The target was the cellulose biosynthesis protein BcsD from Rheinheimera, possibly a single domain of it, and the starting design was a 73-residue minibinder.

Target sequence: MTDMTDITTDYFFRQQTKAAWVPFIRAFVAEIAQTAGEAGADSFLRQIGKRLAADYPLAQYNSIDELERSMNVVLQELQWGWLRIQVLDSSLMLKHGAFPLPSYGNEQQQRFEARLFSALLEGLYQSWLLALGGKPDVQVRVKTAEAGGVFEFVYGKSRLAHSGRSPGFL

Starting binder: SQTEPERRGLTLQQILITPPVEGEGDITNEERRAAARELIAEYRAKGAAATPQDRRNLAFLEALLREVEARMA

Folding the sequences together gives this model.
């Protein structure tokens, strides 16, 4: 019979290991942004998301309900929170909660990190959907990225999604 | 028109060809019609192997095709 002390020790080890990497992750993304600029950092993080989608491929599905469940299995394994898919007329809204980002440090740093990891999630979701029959020209784009909040992404090819484009601006 | 819970039974391909409430969207109604016809043919080819969900998806596609054709008239 497993000793209760062994179970408790294993729990705290997993929690300590997670916390121990936070300073490295913060320094790592800051260094990438300094070296490659913000657009370069976004591209790098999006590529990491693409790699993760390949490492955690999803099974074939027959409905959005099944797709949502399959994605949540992977997110639970990663301890990256949860996903809810809202089906719109010709697109999907992806609502991702409880993504693990530090809620300490100044607000500018938190906003910067939320933006960069939203790019990672864009790459993850885009690559998953592409592998499951999505079109190459349909993209996942972040709509809201906030530490401690729900990240929101839109997936779809719709002129309604471009309502912010000015006719006189190219 | 289907409710959001009913649309959760659809596939990604079906959602992407659904016309927006107003206007034509990013693909033409001719393209929507062609895609709907192709998908309908695929579901009909299942015959007796079709599941209850397959039959609901076929009914959705048939209704979508009628809506698209009405917009093209």
């Amino acid at each position: 019979m497993t000793d209760m002390t062994d179970i408790t020790t294993d729990y705290f080890f997993r929690q300590q290991t997670k916390a121990a990497w936070v300073p490295f992750i913060r320094a790592f993304v800051a260094e990438i942004a300094q070296t490659a600029g913000e657009a370069g950092a976004d591209s790098f993080l999006r590529q990491i998301g693409k790699r993760l989608a390949a490492d955690y491929p999803l099974a074939q599905y027959n409905s959005i309900d099944e797709l949502e469940r399959s994605m949540n299995v992977v997110l639970q394994e990663l301890q990256w929170g949860w996903l809810r898919i809202q089906v719109l007329d010709s697109s999907l809204m992806l609502k991702h909660g409880a993504f693990p980002l530090p809620s300490y440090g100044n607000e500018q740093q938190q906003r910067f990190e939320a933006r960069l990891f939203s790019a990672l999630l864009e790459g993850l979701y885009q690559s998953w959907l592409l592998a499951l029959g999505g079109k190459p020209d349909v993209q996942v784009r972040v709509k809201t990225a906030e530490a401690g909040g729900v990240f929101e992404f839109v997936y779809g090819k719709s002129r309604l999604a471009h309502s912010g484009r000015s006719p006189g601006f190219l | 028109s289907q409710t959001e819970p009913e649309r959760r039974g659809l596939t990604l391909q079906q959602i992407l060809i659904t016309p927006p409430v107003e206007g034509e969207g990013d693909i033409t109604n001719e393209e929507r019609r062609a895609a709907a016809r192709e998908l309908i043919a695929e579901y009909r080819a299942k015959g007796a192997a079709a599941t209850p969900q397959d039959r609901r998806n076929l009914a959705f596609l048939e209704a979508l095709l009628r809506e698209v054709e009405a917009r093209m008239a």

The site spanned the target's helix around Ile64 and Asp65, the strand and turn from Ile85 to Leu92, and the stretches from Leu129 to Val138 and Val154 to Leu160. All structures and outcomes described here were computed, and none was measured. Each round mutated the best binder so far, called the reference, and compared the variant with it.

## Round 1: R8E

R8E ranked far worse than the starting design. Arg8, in the binder's first helix, had formed salt bridges with the target's Asp65 and Glu68 and a hydrogen bond to the backbone of Ile85. The variant could not be placed reliably, plausibly because glutamate brought negative charge to an already acidic patch.

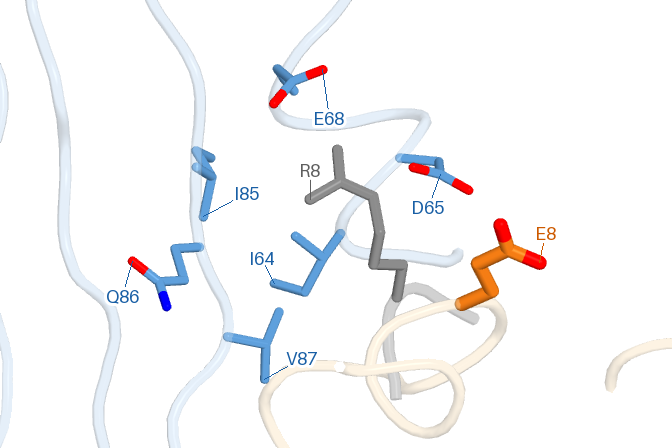
R8E laid onto the earlier pose, with the old side chain in gray, the new one in orange and target residues, including Asp65, Glu68 and Ile85, in blue. Dashes in these pictures mark polar contacts in a single prediction; some don't hold up in repeat predictions, and the text doesn't count them.

## Round 2: E4L

E4L was expected to hurt binding severely. Glu4, also in the first helix, had rested against the target's Val87 and hydrogen-bonded to its backbone. A leucine side chain cannot make that bond, which may be why no dependable pose emerged.

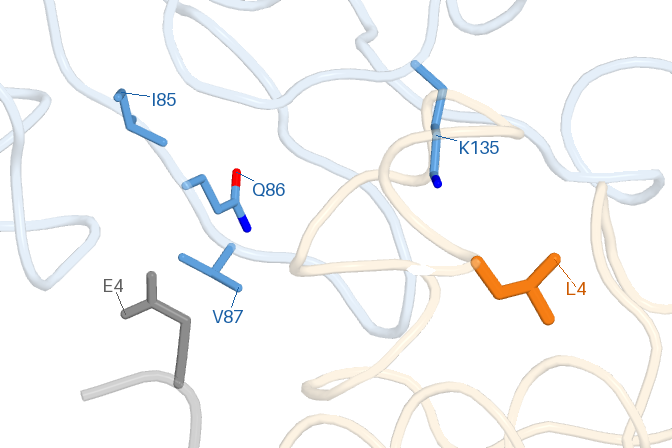
E4L laid onto the earlier pose, with target residues Ile85, Gln86 and Val87.

## Round 3: R8H

R8H came out behind in the prediction, and its placement was uncertain. Histidine is shorter than arginine and mostly uncharged at neutral pH, so it probably could not maintain the salt bridges to the target's Asp65 and Glu68. Avoiding a negative charge was evidently not enough.

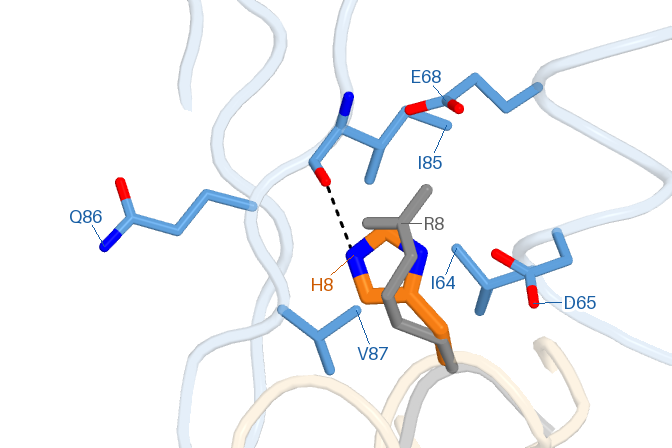
R8H with target residues Asp65, Glu68 and Ile85.

## Round 4: I15S

With I15S, the binder was predicted to bind much more weakly. Ile15, in its second helix, had nestled among the target's Ile64, Val87, Ser90, Ser91 and Leu92. Small, polar serine would leave this largely hydrophobic pocket underfilled, a likely reason that the model found no convincing arrangement.

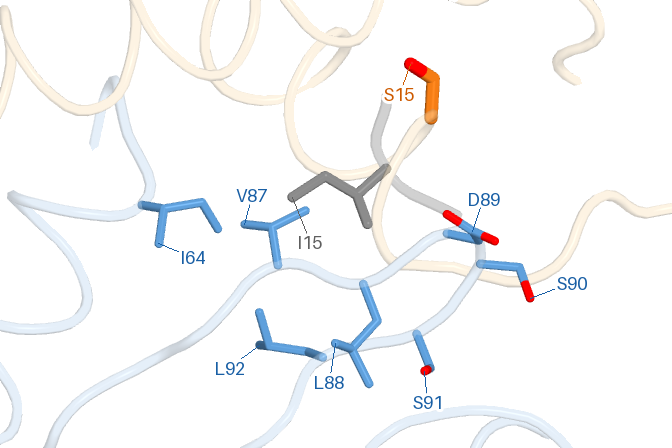
I15S with target residues Ile64, Val87, Ser90 and Leu92.

## Round 5: R8Y, P19N and P20I

Together, R8Y, P19N and P20I ranked far worse, with no reliable pose. Tyrosine lacked the charge that Arg8 had offered the target's Asp65 and Glu68, while the binder's Pro19 and Pro20, in the second helix, had only grazed the target's Asp89. Losing the arginine fitted the earlier results, but the mutations' effects could not be separated.

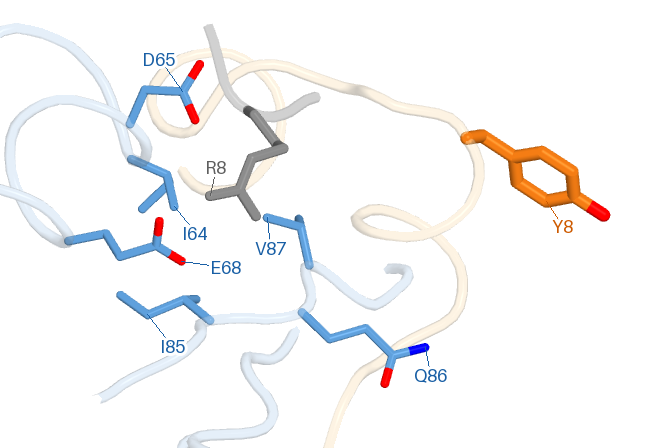
R8Y laid onto the earlier pose, with target residues Ile64, Asp65 and Glu68.

## Round 6: L10A, L12V and T18K

The combination of L10A, L12V and T18K fell far behind in the prediction. The binder's Leu10, in a loop, had shared a backbone hydrogen bond with the target's Ile64. In the second helix, Leu12 had lain against the target's Leu92, Leu129 and Tyr155, and Thr18 against Asp89. Shortening the leucines may have weakened hydrophobic packing, although the unresolved pose left the cause open.

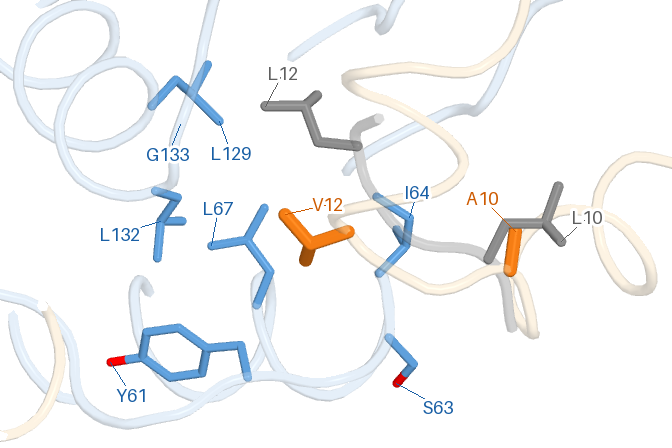
L12V and L10A with target residues Tyr61, Ile64, Leu67 and Leu129.

## Round 7: L10F

L10F was predicted to weaken binding greatly and gave no trustworthy placement. Leu10 had engaged the target's Ile64 through its backbone, which phenylalanine could in principle also do. The contacts therefore did not explain the loss.

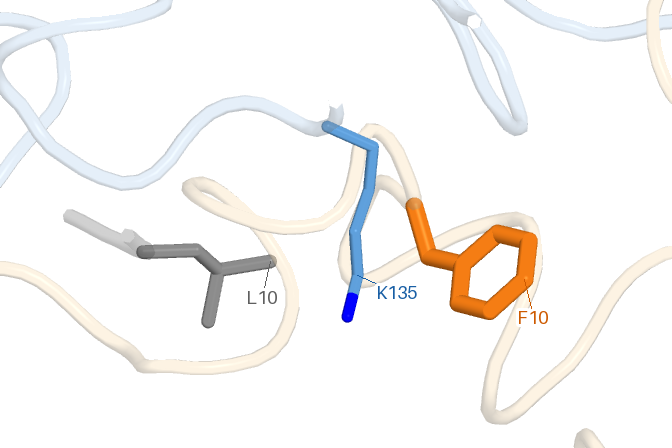
L10F laid onto the earlier pose, with target residue Lys135.

## Round 8: T18V

T18V ranked far below the reference, and its binding mode was undetermined. Valine resembles threonine in shape but lacks its hydroxyl. A polar group may suit a position beside the target's Asp89, but Thr18 had shown only packing there, so the size of the effect was unexplained.

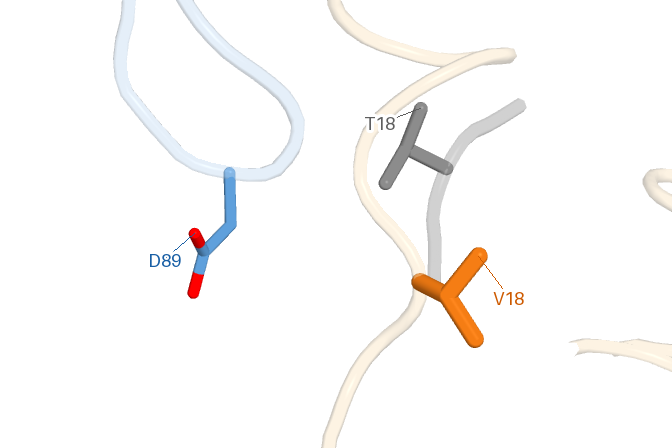
T18V laid onto the earlier pose, with target residue Asp89.

## Round 9: V21L

V21L came out about level with the reference. Like the valine before it, leucine at this position in the second helix only brushed the target's Asp89. The binder's Asp26 stopped packing against the target's Ser158, at no evident cost, and the starting design remained the reference.

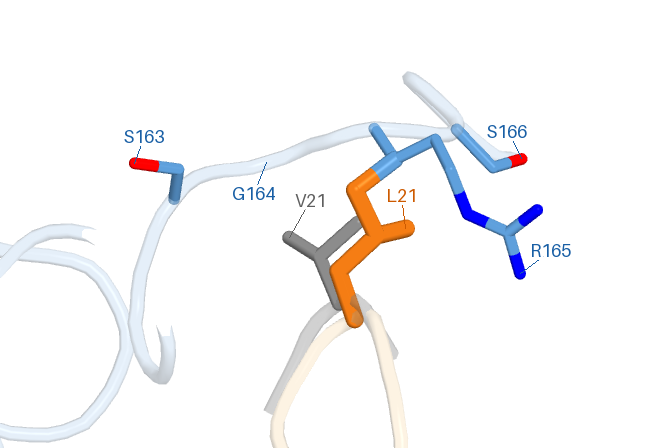
V21L, with the old binder laid onto the new pose, and target residues Ser163 to Ser166.

## Round 10: P20A, E24L and G25P

P20A, E24L and G25P were jointly expected to hurt a great deal. The binder's Pro20 had made marginal contact with the target's Asp89. In the following loop, Glu24 had no stable partner and Gly25 only skimmed the target's Arg159. No clear pose was obtained, perhaps because exchanging flexible glycine for rigid proline distorted the loop, but no mutation could be singled out.

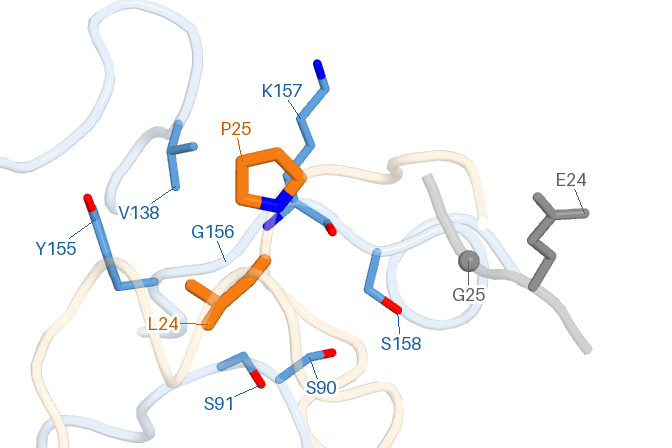
E24L and G25P laid onto the earlier pose, with target residues Tyr155 to Ser158.

## Round 11: V21H

The prediction put V21H far behind, without a settled pose. Val21 had scarcely reached the target's Asp89, so lost contacts offered little explanation. Since leucine had been tolerated, the position may prefer an aliphatic side chain to a polar ring.

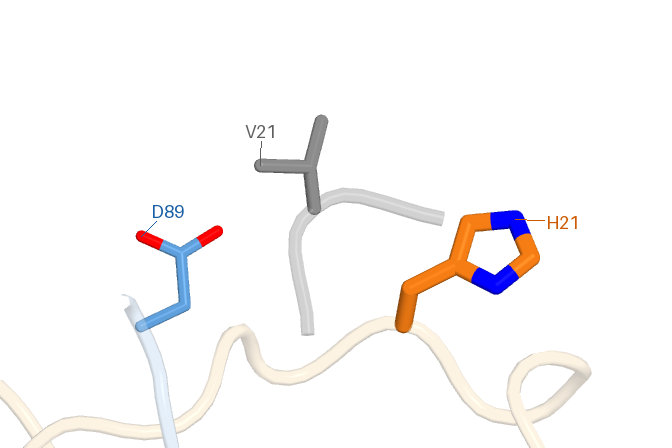
V21H laid onto the earlier pose, with target residue Asp89.

## Round 12: E4D, R7E and T11I

A variant carrying E4D, R7E and T11I ranked far worse and could not be positioned with confidence. The binder's Glu4 and Arg7 had both packed against the target's Val87 and hydrogen-bonded to its backbone, while Thr11, in a loop, lay at the fringe of Tyr61 and Asn62. Aspartate has less reach than glutamate, and glutamate cannot donate hydrogen bonds as arginine does. Either change could have loosened the first helix's hold.

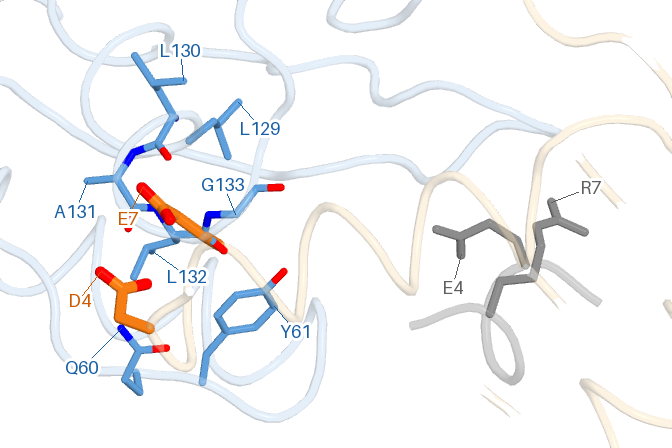
R7E and E4D laid onto the earlier pose, with target residues Gln60, Tyr61 and Leu129 to Gly133.

## Round 13: Q2M, P19V and I27L

Q2M, P19V and I27L together ranked better, and the variant became the reference. Neither Met2, near the binder's N terminus, nor Val19 held a steady contact, and Leu27, in a loop, only lightly met the target's Lys135 and Arg159.

The gains lay elsewhere. The binder's Arg7 and Asp26 formed hydrogen bonds to the backbones of the target's Leu88 and Lys157, respectively, and the binder's Thr18 settled against the target's Ser90. This suggested an indirect benefit that could not be assigned to one mutation.

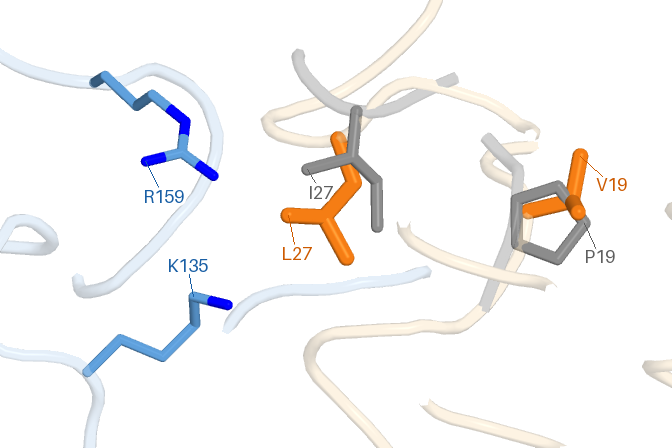
I27L and P19V with target residues Lys135 and Arg159.

## Round 14: E24L

E24L was predicted to bind much more tightly and was carried forward. Whereas Glu24 had lacked a lasting contact, Leu24 lay against the target's Val154, Gly156, Lys157 and Ser158 and shared a backbone hydrogen bond with Lys157. A nonpolar side chain is easier to bury than a charged one, which probably let the loop close onto this surface.

The pose also shifted. The binder's Arg7 gained packing against the target's Leu88 and a salt bridge with Asp89. The binder's Arg8 gained contact with the target's Val87 but gave up its backbone hydrogen bonds with Ile64 and Asp65 and its packing against Asp65.

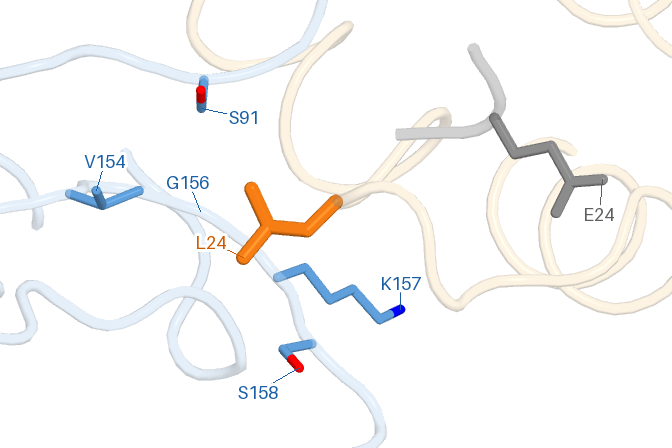
E24L, with the old binder laid onto the new pose, and target residues Val154, Gly156, Lys157 and Ser158.

## Round 15: P20A

P20A came out far ahead in the prediction and became the new reference. In the shifted pose, Pro20 had touched the target's Lys135 and Val138 and hydrogen-bonded through its backbone to Lys157. Alanine kept these contacts except that with Val138.

The binder's Val19 and Gly23 newly engaged the target's Ser90, and the binder's Arg7 packed against the target's Asp89, while Ile15, Leu16 and Val19 of the binder each lost some packing. Removing the proline ring may have let the second helix seat more comfortably. With both P20A and E24L now accepted, G25P became the main suspect in round 10, although the reference had changed in between.

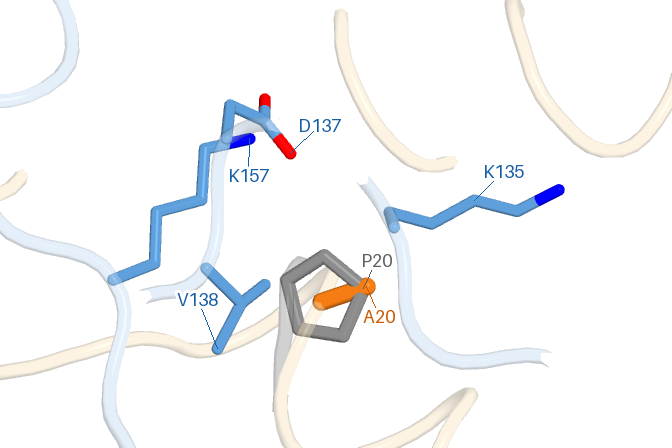
P20A with target residues Lys135, Val138 and Lys157.

## Round 16: L16F

L16F left the ranking essentially unchanged and was not retained. Leu16, in the second helix, had contacted the target's Gly133 and Tyr155, and the larger ring additionally reached Leu129, Leu132 and Gly134. However, the binder's Ile15 lost the target's Ile64, and the binder's Glu22 and Gly23 lost the target's Ser90. These gains and losses may have cancelled.

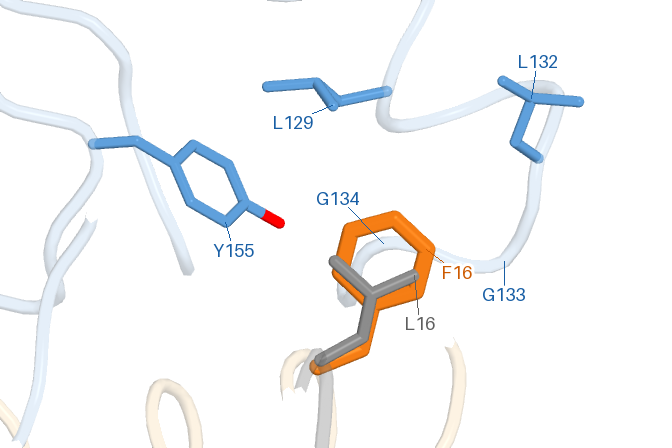
L16F with target residues Leu129, Leu132, Gly133 and Tyr155.

## Round 17: E42D

E42D was expected neither to help nor to hurt, so the reference stood. Glu42, in the binder's third helix, had formed a salt bridge with the target's Lys135, whereas the shorter aspartate kept no steady contact. The bridge apparently contributed little, as is common for ion pairs near solvent.

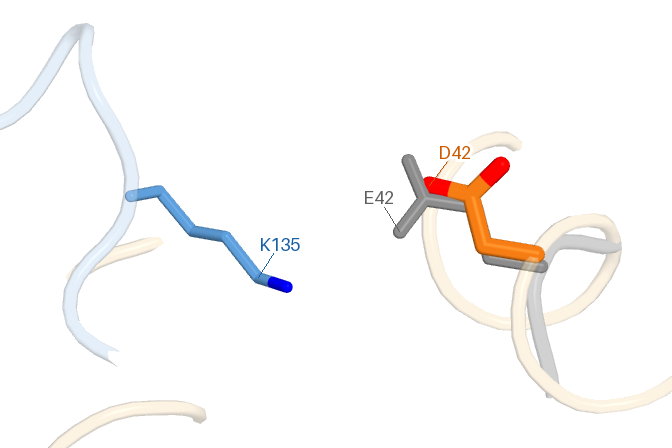
E42D with target residue Lys135.

## The final design

The best design was that of round 15, carrying Q2M, P19V, P20A, E24L and I27L. It ranked far better than the start, and its interface was predicted with confidence.

Final binder: SMTEPERRGLTLQQILITVAVEGLGDLTNEERRAAARELIAEYRAKGAAATPQDRRNLAFLEALLREVEARMA

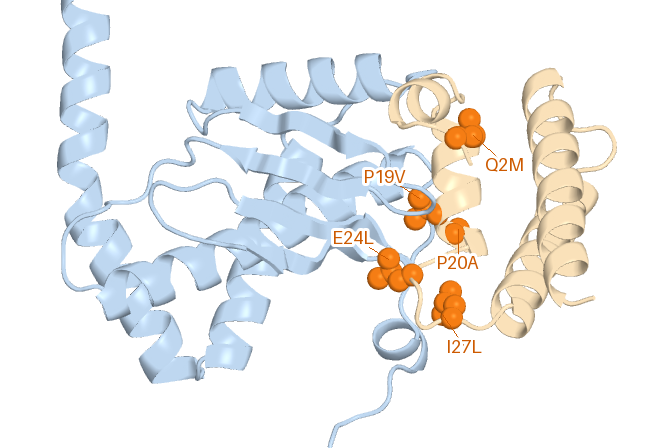
The final complex, with the target in pale blue, the binder in pale orange and the side chains that differ from the start as orange spheres.

In the binder's first helix, the predictions favored long, polar side chains: Glu4 and Arg7 to hydrogen-bond with the target's backbone around Val87, and Arg8 to pair with the target's Asp65 and Glu68. In the second helix, they favored hydrophobic Ile15 against the target's Ile64 and Val87, and alanine over proline at position 20. In the following loop, they favored nonpolar Leu24 against the target's Gly156 and Lys157.

Added bulk at binder positions 16 and 21 brought no predicted gain, and the salt bridge from Glu42 appeared dispensable. The predictions argued against replacing Arg8 with an acidic or neutral residue, and against leucine at position 4, phenylalanine at 10, serine at 15, valine at 18 and histidine at 21. Less directly, they also discouraged proline at position 25.